Changing a nanobody against ribosomal protein bL21

The target is large ribosomal subunit protein bL21: MYAIIKTGGKQIKVEEGQTVYIEKLAAEAGETVTFEDVLFVGGDNVKVGNPTVEGATVTAKVEKQGRAKKITVFRYKPKKNVHKKQGHRQPYTKVTIEKINA

The starting nanobody, numbered sequentially along its chain: QVQLQESGGGLVQAGGSLRLSCAASGNLSNVYSMGWYRQAPGKEREFVAGIDRYGTINYADSVKGRFTISRDNAKNTVYLQMNSLKPEDTAVYYCAVTLRISSYSGNREKYWGQGTQVTVSS

This is the structural model for those sequences.
Amino acid sequence: MYAIIKTGGKQIKVEEGQTVYIEKLAAEAGETVTFEDVLFVGGDNVKVGNPTVEGATVTAKVEKQGRAKKITVFRYKPKKNVHKKQGHRQPYTKVTIEKINA
Amino acid sequence: QVQLQESGGGLVQAGGSLRLSCAASGNLSNVYSMGWYRQAPGKEREFVAGIDRYGTINYADSVKGRFTISRDNAKNTVYLQMNSLKPEDTAVYYCAVTLRISSYSGNREKYWGQGTQVTVSS
Repeated sequence: MYAIIKTGGKQIKVEEGQTVYIEKLAAEAGETVTFEDVLFVGGDNVKVGNPTVEGATVTAKVEKQGRAKKITVFRYKPKKNVHKKQGHRQPYTKVTIEKINA
Repeated sequence: QVQLQESGGGLVQAGGSLRLSCAASGNLSNVYSMGWYRQAPGKEREFVAGIDRYGTINYADSVKGRFTISRDNAKNTVYLQMNSLKPEDTAVYYCAVTLRISSYSGNREKYWGQGTQVTVSS
């Protein structure tokens, strides 16, 4: 059984026991969070959201808060036609999926 | 807006007990969870215990079996019963309320109380 959840503006496929990296949440390591925006539940008994599956949730344990490896971001400025390099590290929350409640 | 008022902190001997209370007021229709956090001097704030709108309770490993979180929905109050207290439990304890987690709200609003000091002497 799996679910598709929406968090941080992204749709993410999750399974129980899976570790995933998501957009940062206001949560501390060790805290349990419940995702309420379940769009789809797949497996033997398929449930399709409209837009979400009513009553479905996914619980997860927050493992840590972090930032991705530094990447270089190029920007084009049409007015001046100048290329600029910027360093960026995307914040994330690492979670382990505990339960899909469907 | 949500306002939080903690109470119940104080000085206690090791092995003793304290019960913290956090009364919430304001717009509570969208509350996802209520919880307790603590911050010892020179350390980052850490999660202690939480209860969500579905009744799911979670504890930090360091307090399991000693601390109990409960909620009185009629009073919009969350409690933390702290038993078998140790000197390492000394910290400022904060109550927090989290409004609903939503994929598109971006409006994950966490409201903090002012904190209540708990000091455990040996």

All structures and effects on binding described here are computed predictions, not measurements.

The first mutant is Ser102→Asn, at a nanobody CDR3 position with no steady target contact. In silico, the change should raise affinity, and this mutant becomes the incumbent, the best design so far and the base for further changes. Asn102 finds no steady partner either, so contacts do not explain the gain.

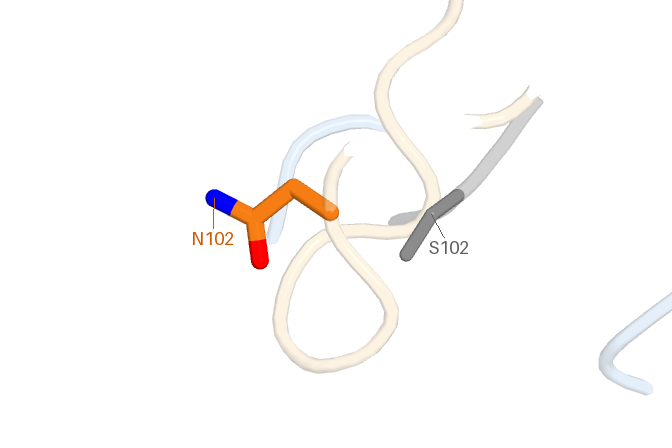
Ser102→Asn, with the old binder overlaid on the new pose, the old side chain gray and the new orange; target residues, otherwise blue, are too distant to appear. Here and below, any dashes link polar atoms that lie close in one sampled model; the text follows the consensus of the predictions, so the two can differ.

Next comes Tyr32→Phe + Asn58→Thr + Arg100→Asp + Asn107→Gly. Tyr32 in CDR1 hydrogen-bonds to the backbone of target Thr34, and Asn58 in CDR2 to target Thr32. In CDR3, Arg100 forms salt bridges with target Glu36 and Asp37, while Asn107 grazes target Gly8. This variant is predicted to perform far worse than the incumbent. It has no reliable pose. Asp100 may be repelled by the two acids, though no single change can be blamed.

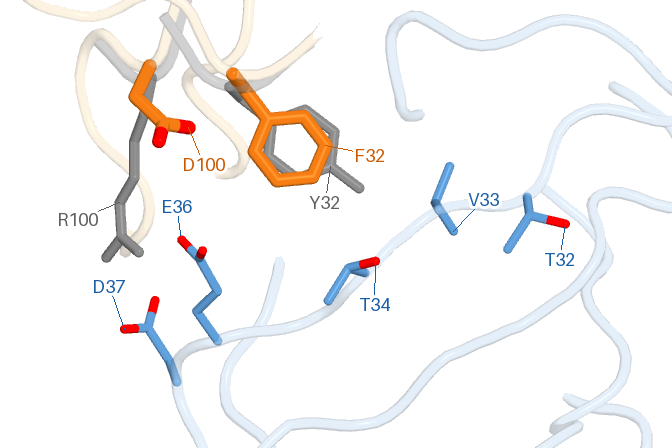
Tyr32→Phe + Arg100→Asp, with target Thr34, Glu36 and Asp37.

Ser105→Tyr changes a CDR3 residue whose backbone hydrogen-bonds to those of target Gly8 and Gly9. It appears inconsequential for predicted binding, and the incumbent stays. Tyr105 keeps the Gly8 bond and rests against Gly9, while nanobody Tyr104 loses its backbone bond to target Lys6. The added packing may simply offset the lost bonds.

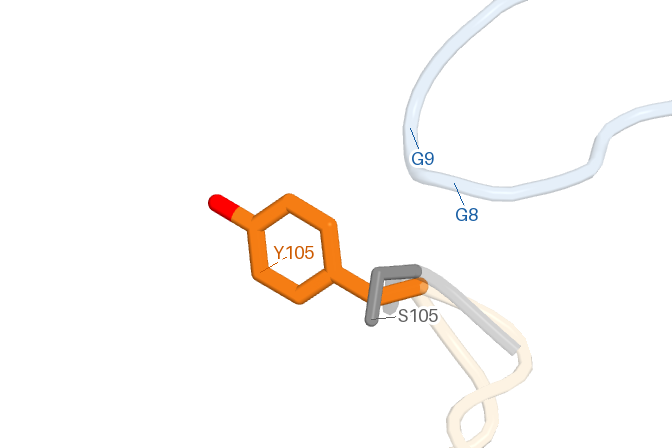
Ser105→Tyr, with target Gly8 and Gly9.

Asn58→Gln lengthens the amide that hydrogen-bonds to both backbone and side chain of target Thr32. In silico, it should lower affinity sharply. No dependable pose emerges. Since the chemical group is unchanged, reach probably matters here, down to one methylene.

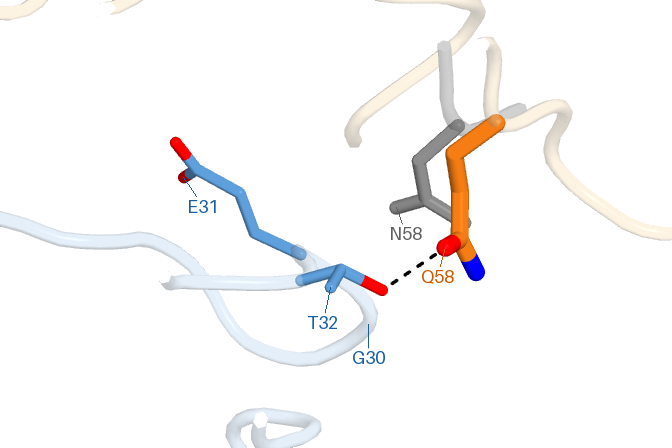
Asn58→Gln, with target Gly30, Glu31 and Thr32.

Tyr32→Phe + Arg53→Lys + Arg108→Leu + Lys110→Arg spans all three loops. Tyr32 and Arg108 bond to the backbone of target Thr34, Arg53 and Arg108 pair with target Glu36, and Lys110 engages target Ala26 and Glu31. The modelled variant performs on par with the incumbent and is not kept. Phe32 still packs against Thr34 and Glu36, Lys53 and Arg110 preserve their salt bridges, and Leu108 merely brushes Ala26. This suggests that the two bonds to Thr34 are dispensable when ring packing and those charge pairs survive.

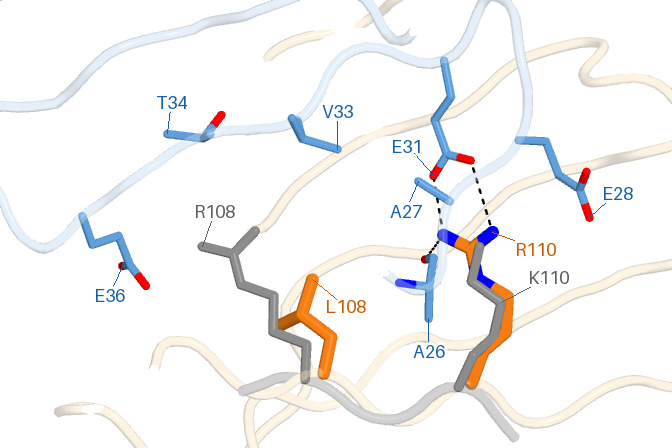
Lys110→Arg + Arg108→Leu, with target Ala26, Glu31, Thr34 and Glu36.

Tyr32→His + Asn58→Val + Arg100→Lys + Arg108→Asn replaces residues that together hold target Thr32, Thr34, Glu36 and Asp37. The set appears severely detrimental to predicted binding. The nanobody cannot be placed with confidence. Valine's inability to make side-chain hydrogen bonds to Thr32 is one plausible cause among several.

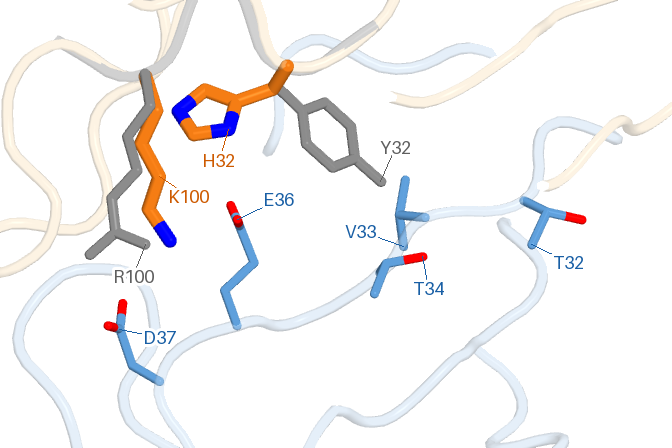
Tyr32→His + Arg100→Lys, overlaid on the earlier pose, with target Thr34, Glu36 and Asp37.

Gly106→Asp adds a side chain where CDR3 only skims target Asp37. In silico, it should raise affinity, and the mutant becomes the incumbent. Asp106 packs against target Thr7 and hydrogen-bonds to it. That apparently outweighs the nearby like charge of Asp37 and the loss of some contacts with target Lys6, Gly9 and Glu36.

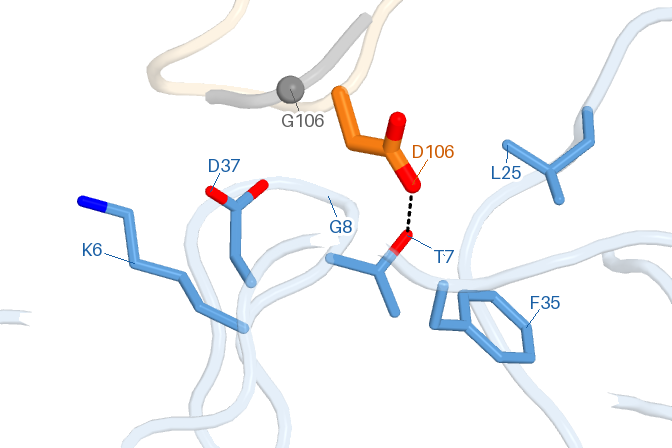
Gly106→Asp, with target Thr7, Gly8 and Asp37.

Tyr104→Arg replaces a CDR3 ring in glancing contact with target Lys6 and Gly9. The variant is expected to match the incumbent, which stays. Arg104 has no steady partner, and the hydrogen bond to target Gly8 passes from nanobody Ser105 to Asp106. The ring seems to contribute little.

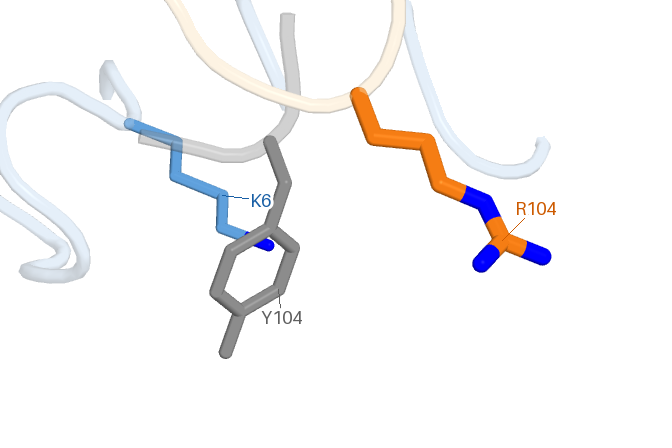
Tyr104→Arg, with target Lys6.

In Tyr32→Phe + Arg100→Phe + Asp106→Gly + Arg108→Leu, the outgoing residues hydrogen-bond to target Thr34 and Thr7 and form salt bridges with target Glu36 and Asp37. The combination appears highly detrimental to modelled binding. No trustworthy pose results. The other three replacement residues have each been tolerated before, so suspicion falls on losing Arg100's charge, although that change is not isolated.

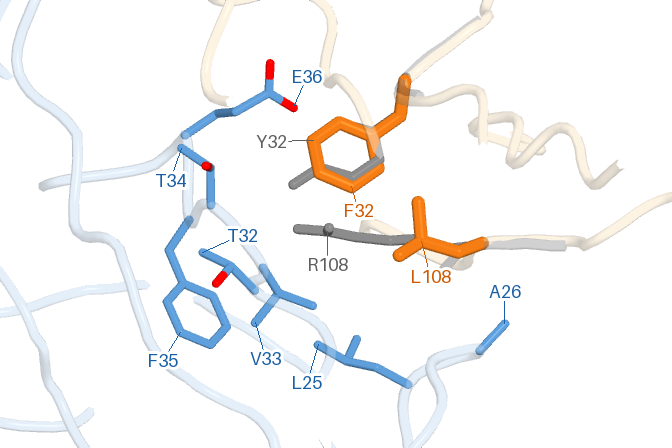
Tyr32→Phe + Arg108→Leu, overlaid on the earlier pose, with target Leu25, Thr34 and Glu36.

Thr98→Tyr enlarges a CDR3 residue that just reaches target Ala26. In silico, it should lower affinity greatly. Tyr98 packs against target Ala26, Ala27 and Glu31 and hydrogen-bonds to Glu31, while nanobody Lys110 moves its salt bridge from Glu31 to target Glu28. The ring may crowd a better arrangement: new contacts need not mean a better interface.

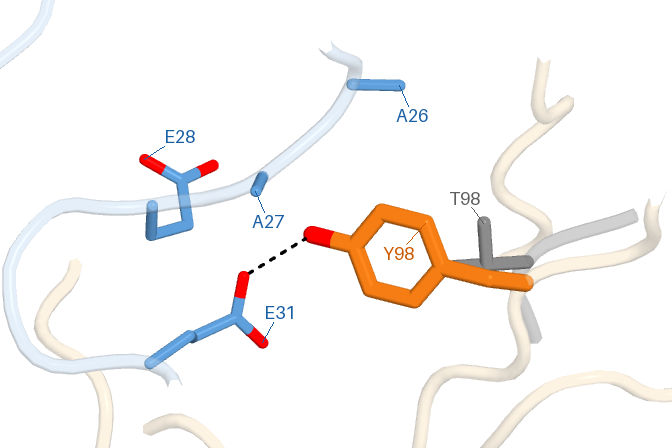
Thr98→Tyr, with target Ala26, Ala27, Glu28 and Glu31.

Tyr104→Phe removes the hydroxyl from the ring beside target Lys6 and Gly9. The variant is predicted to perform about as well as the incumbent and is not carried forward. Phe104 touches the same residues just as lightly, again suggesting a peripheral side chain.

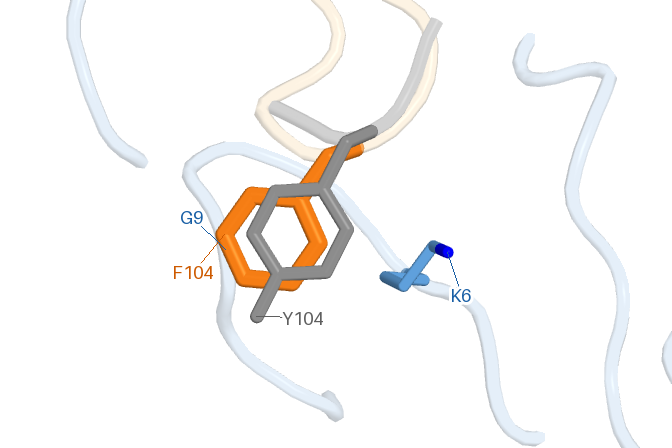
Tyr104→Phe, with target Lys6 and Gly9.

Asn102→Ser + Ser103→Gly + Ser105→Tyr + Arg108→Tyr lies wholly in CDR3. Asn102 has no steady partner, Ser103 grazes target Asp37, Ser105 bonds to target Gly8, and Arg108 contacts target Leu25 and Thr34. The set appears beneficial to predicted binding and gives the new incumbent. Tyr105 now lies against target Lys6, Asp37, Pro51 and Thr52, and Tyr108 hydrogen-bonds to target Glu36. Ser102 and Gly103 make no lasting contact, and nanobody Lys110 loses its salt bridge. Tyr105 alone was neutral earlier, so its new seat may depend on its neighbours, perhaps the flexible Gly103. The credit belongs to the group.

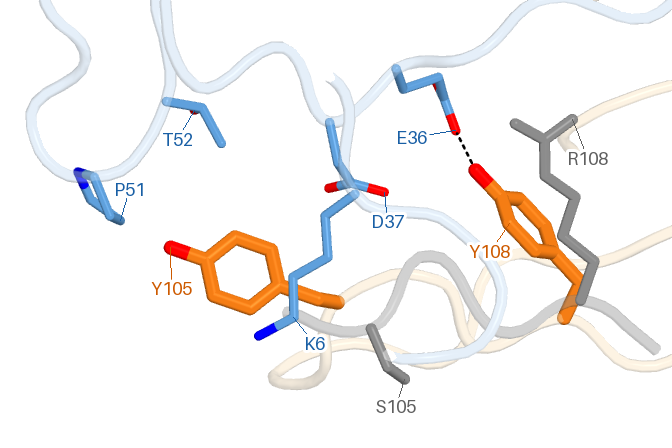
Ser105→Tyr + Arg108→Tyr, with the old binder overlaid on the new pose beside target Lys6, Glu36, Asp37, Pro51 and Thr52.

Next is Asp52→Gly + Tyr54→Trp + Asn58→Val + Arg100→Ile. In CDR2, Asp52 hydrogen-bonds to target Thr34, and Tyr54 covers target Thr34, Glu36 and Thr57. Asn58 holds target Thr32, and Arg100 target Glu36 and Asp37. The computed variant performs far worse than the incumbent. It lacks a credible pose, plausibly because several polar anchors vanish together.

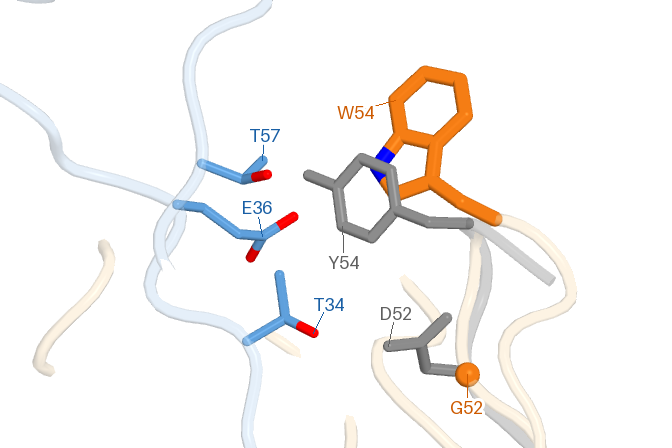
Tyr54→Trp + Asp52→Gly, overlaid on the earlier pose, with target Thr34, Glu36 and Thr57.

Asn58→Tyr puts a ring in place of the amide bonded to the backbone of target Thr32. In silico, affinity should fall steeply. The pose is left uncertain. As with glutamine, a longer side chain probably cannot reproduce asparagine's close fit against this strand.

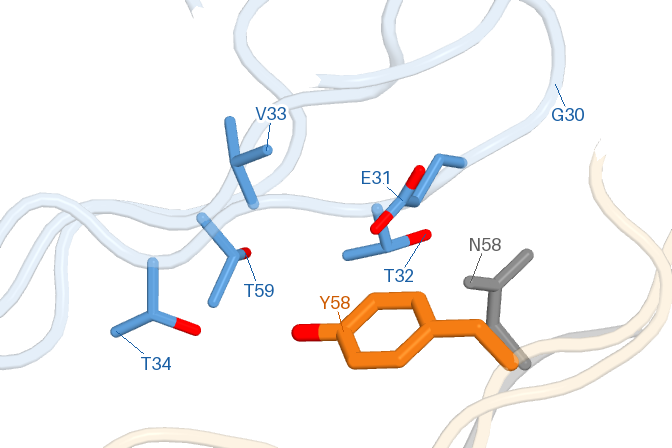
Asn58→Tyr, overlaid on the earlier pose, with target Gly30 through Thr34 and Thr59.

In Tyr32→His + Arg53→Lys + Asn107→Met + Tyr108→Arg, every outgoing residue except the unengaged Asn107 touches target Glu36, and Tyr32 also holds target Thr34. The set appears strongly detrimental to predicted binding. His32 retains only Glu36, Lys53 keeps the salt bridge, Met107 stays unengaged, and Arg108 bonds to the Thr34 backbone. The pose shifts, and nanobody Tyr105 leaves target Lys6 and Asp37. Lost packing at nanobody positions 32 and 105 may be responsible, but the changes cannot be separated.

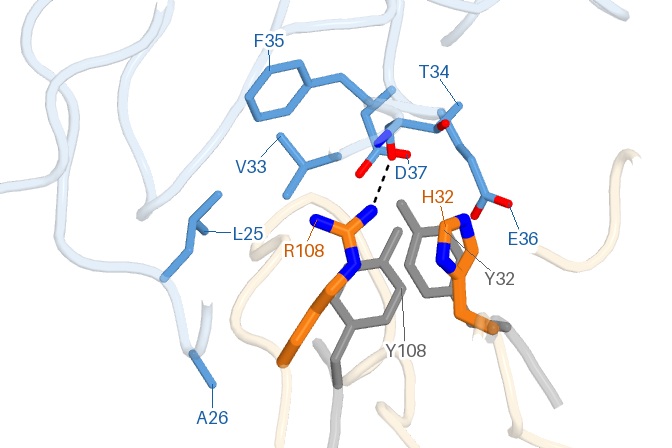
Tyr32→His + Tyr108→Arg, with target Thr34, Glu36 and Asp37.

Asp52→Leu swaps the carboxylate bonded to target Thr34 for a similarly shaped hydrocarbon. In silico, it should lower affinity substantially. Leu52 leans on target Thr32 instead, and nanobody Tyr54 loses its packing against Thr34 and its bond to target Glu36. Aspartate may therefore both supply a hydrogen bond and help position its neighbour.

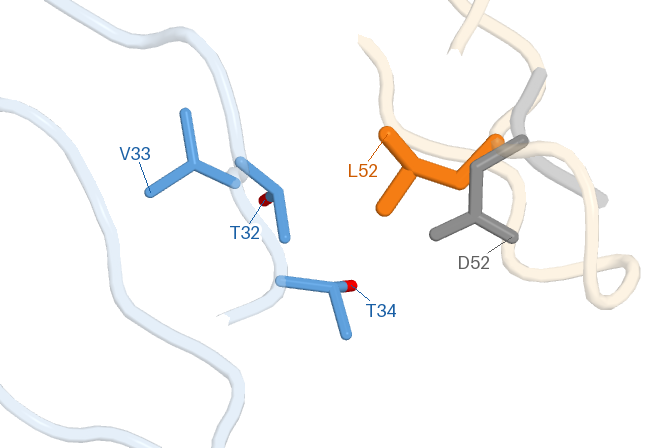
Asp52→Leu, with target Thr32, Val33 and Thr34.

Arg53→Asp reverses the charge of a CDR2 residue paired with target Glu36. The variant is predicted to fall far below the incumbent. No convincing pose remains, most likely because attraction to Glu36 turns into repulsion.

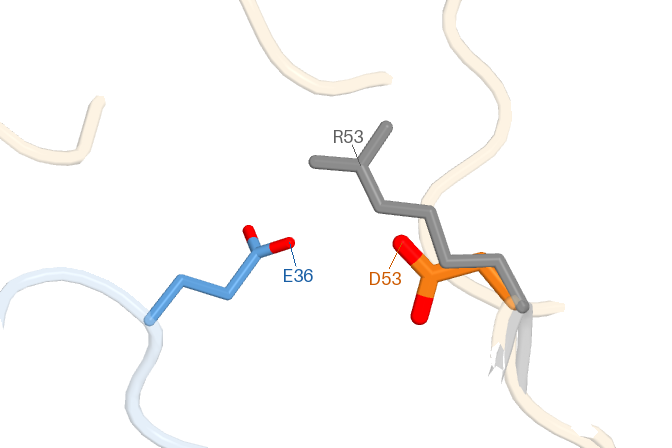
Arg53→Asp, overlaid on the earlier pose, with target Glu36.

The best design overall carries Ser103→Gly + Ser105→Tyr + Gly106→Asp + Arg108→Tyr, with position 102 back at serine. It is predicted to bind far better than the starting nanobody, with moderate confidence in the modelled interface.

Its sequence: QVQLQESGGGLVQAGGSLRLSCAASGNLSNVYSMGWYRQAPGKEREFVAGIDRYGTINYADSVKGRFTISRDNAKNTVYLQMNSLKPEDTAVYYCAVTLRISGYYDNYEKYWGQGTQVTVSS

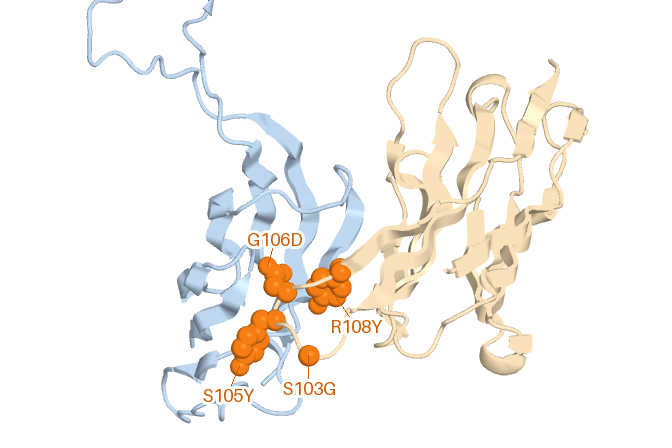
The final complex, with the target pale blue, the nanobody pale orange and side chains that differ from the start as orange spheres.

The predictions favor a binder that grips the target's Thr32–Thr34 strand with short polar side chains and meets target Glu36 and Asp37 with positive charge. Single changes give the clearest support to nanobody Asn58, Asp52 and a basic residue at 53, where lysine is tolerated in one combination. Nanobody Arg100 also looks important, though it changes only in groups. Rings at nanobody positions 32 and 54 cover target Thr34 and Glu36, while the untested framework residues Tyr37, Arg45 and Phe47 engage the target's Glu28–Glu31 stretch.

In CDR3, the predictions favor Asp106 beside target Thr7 and Gly8, and the combination of Gly103, Tyr105 and Tyr108, while position 104 accepts either a ring or arginine. On the nanobody, they argue against an acid at 53, leucine at 52, a longer or bulkier residue at 58, and tyrosine at 98.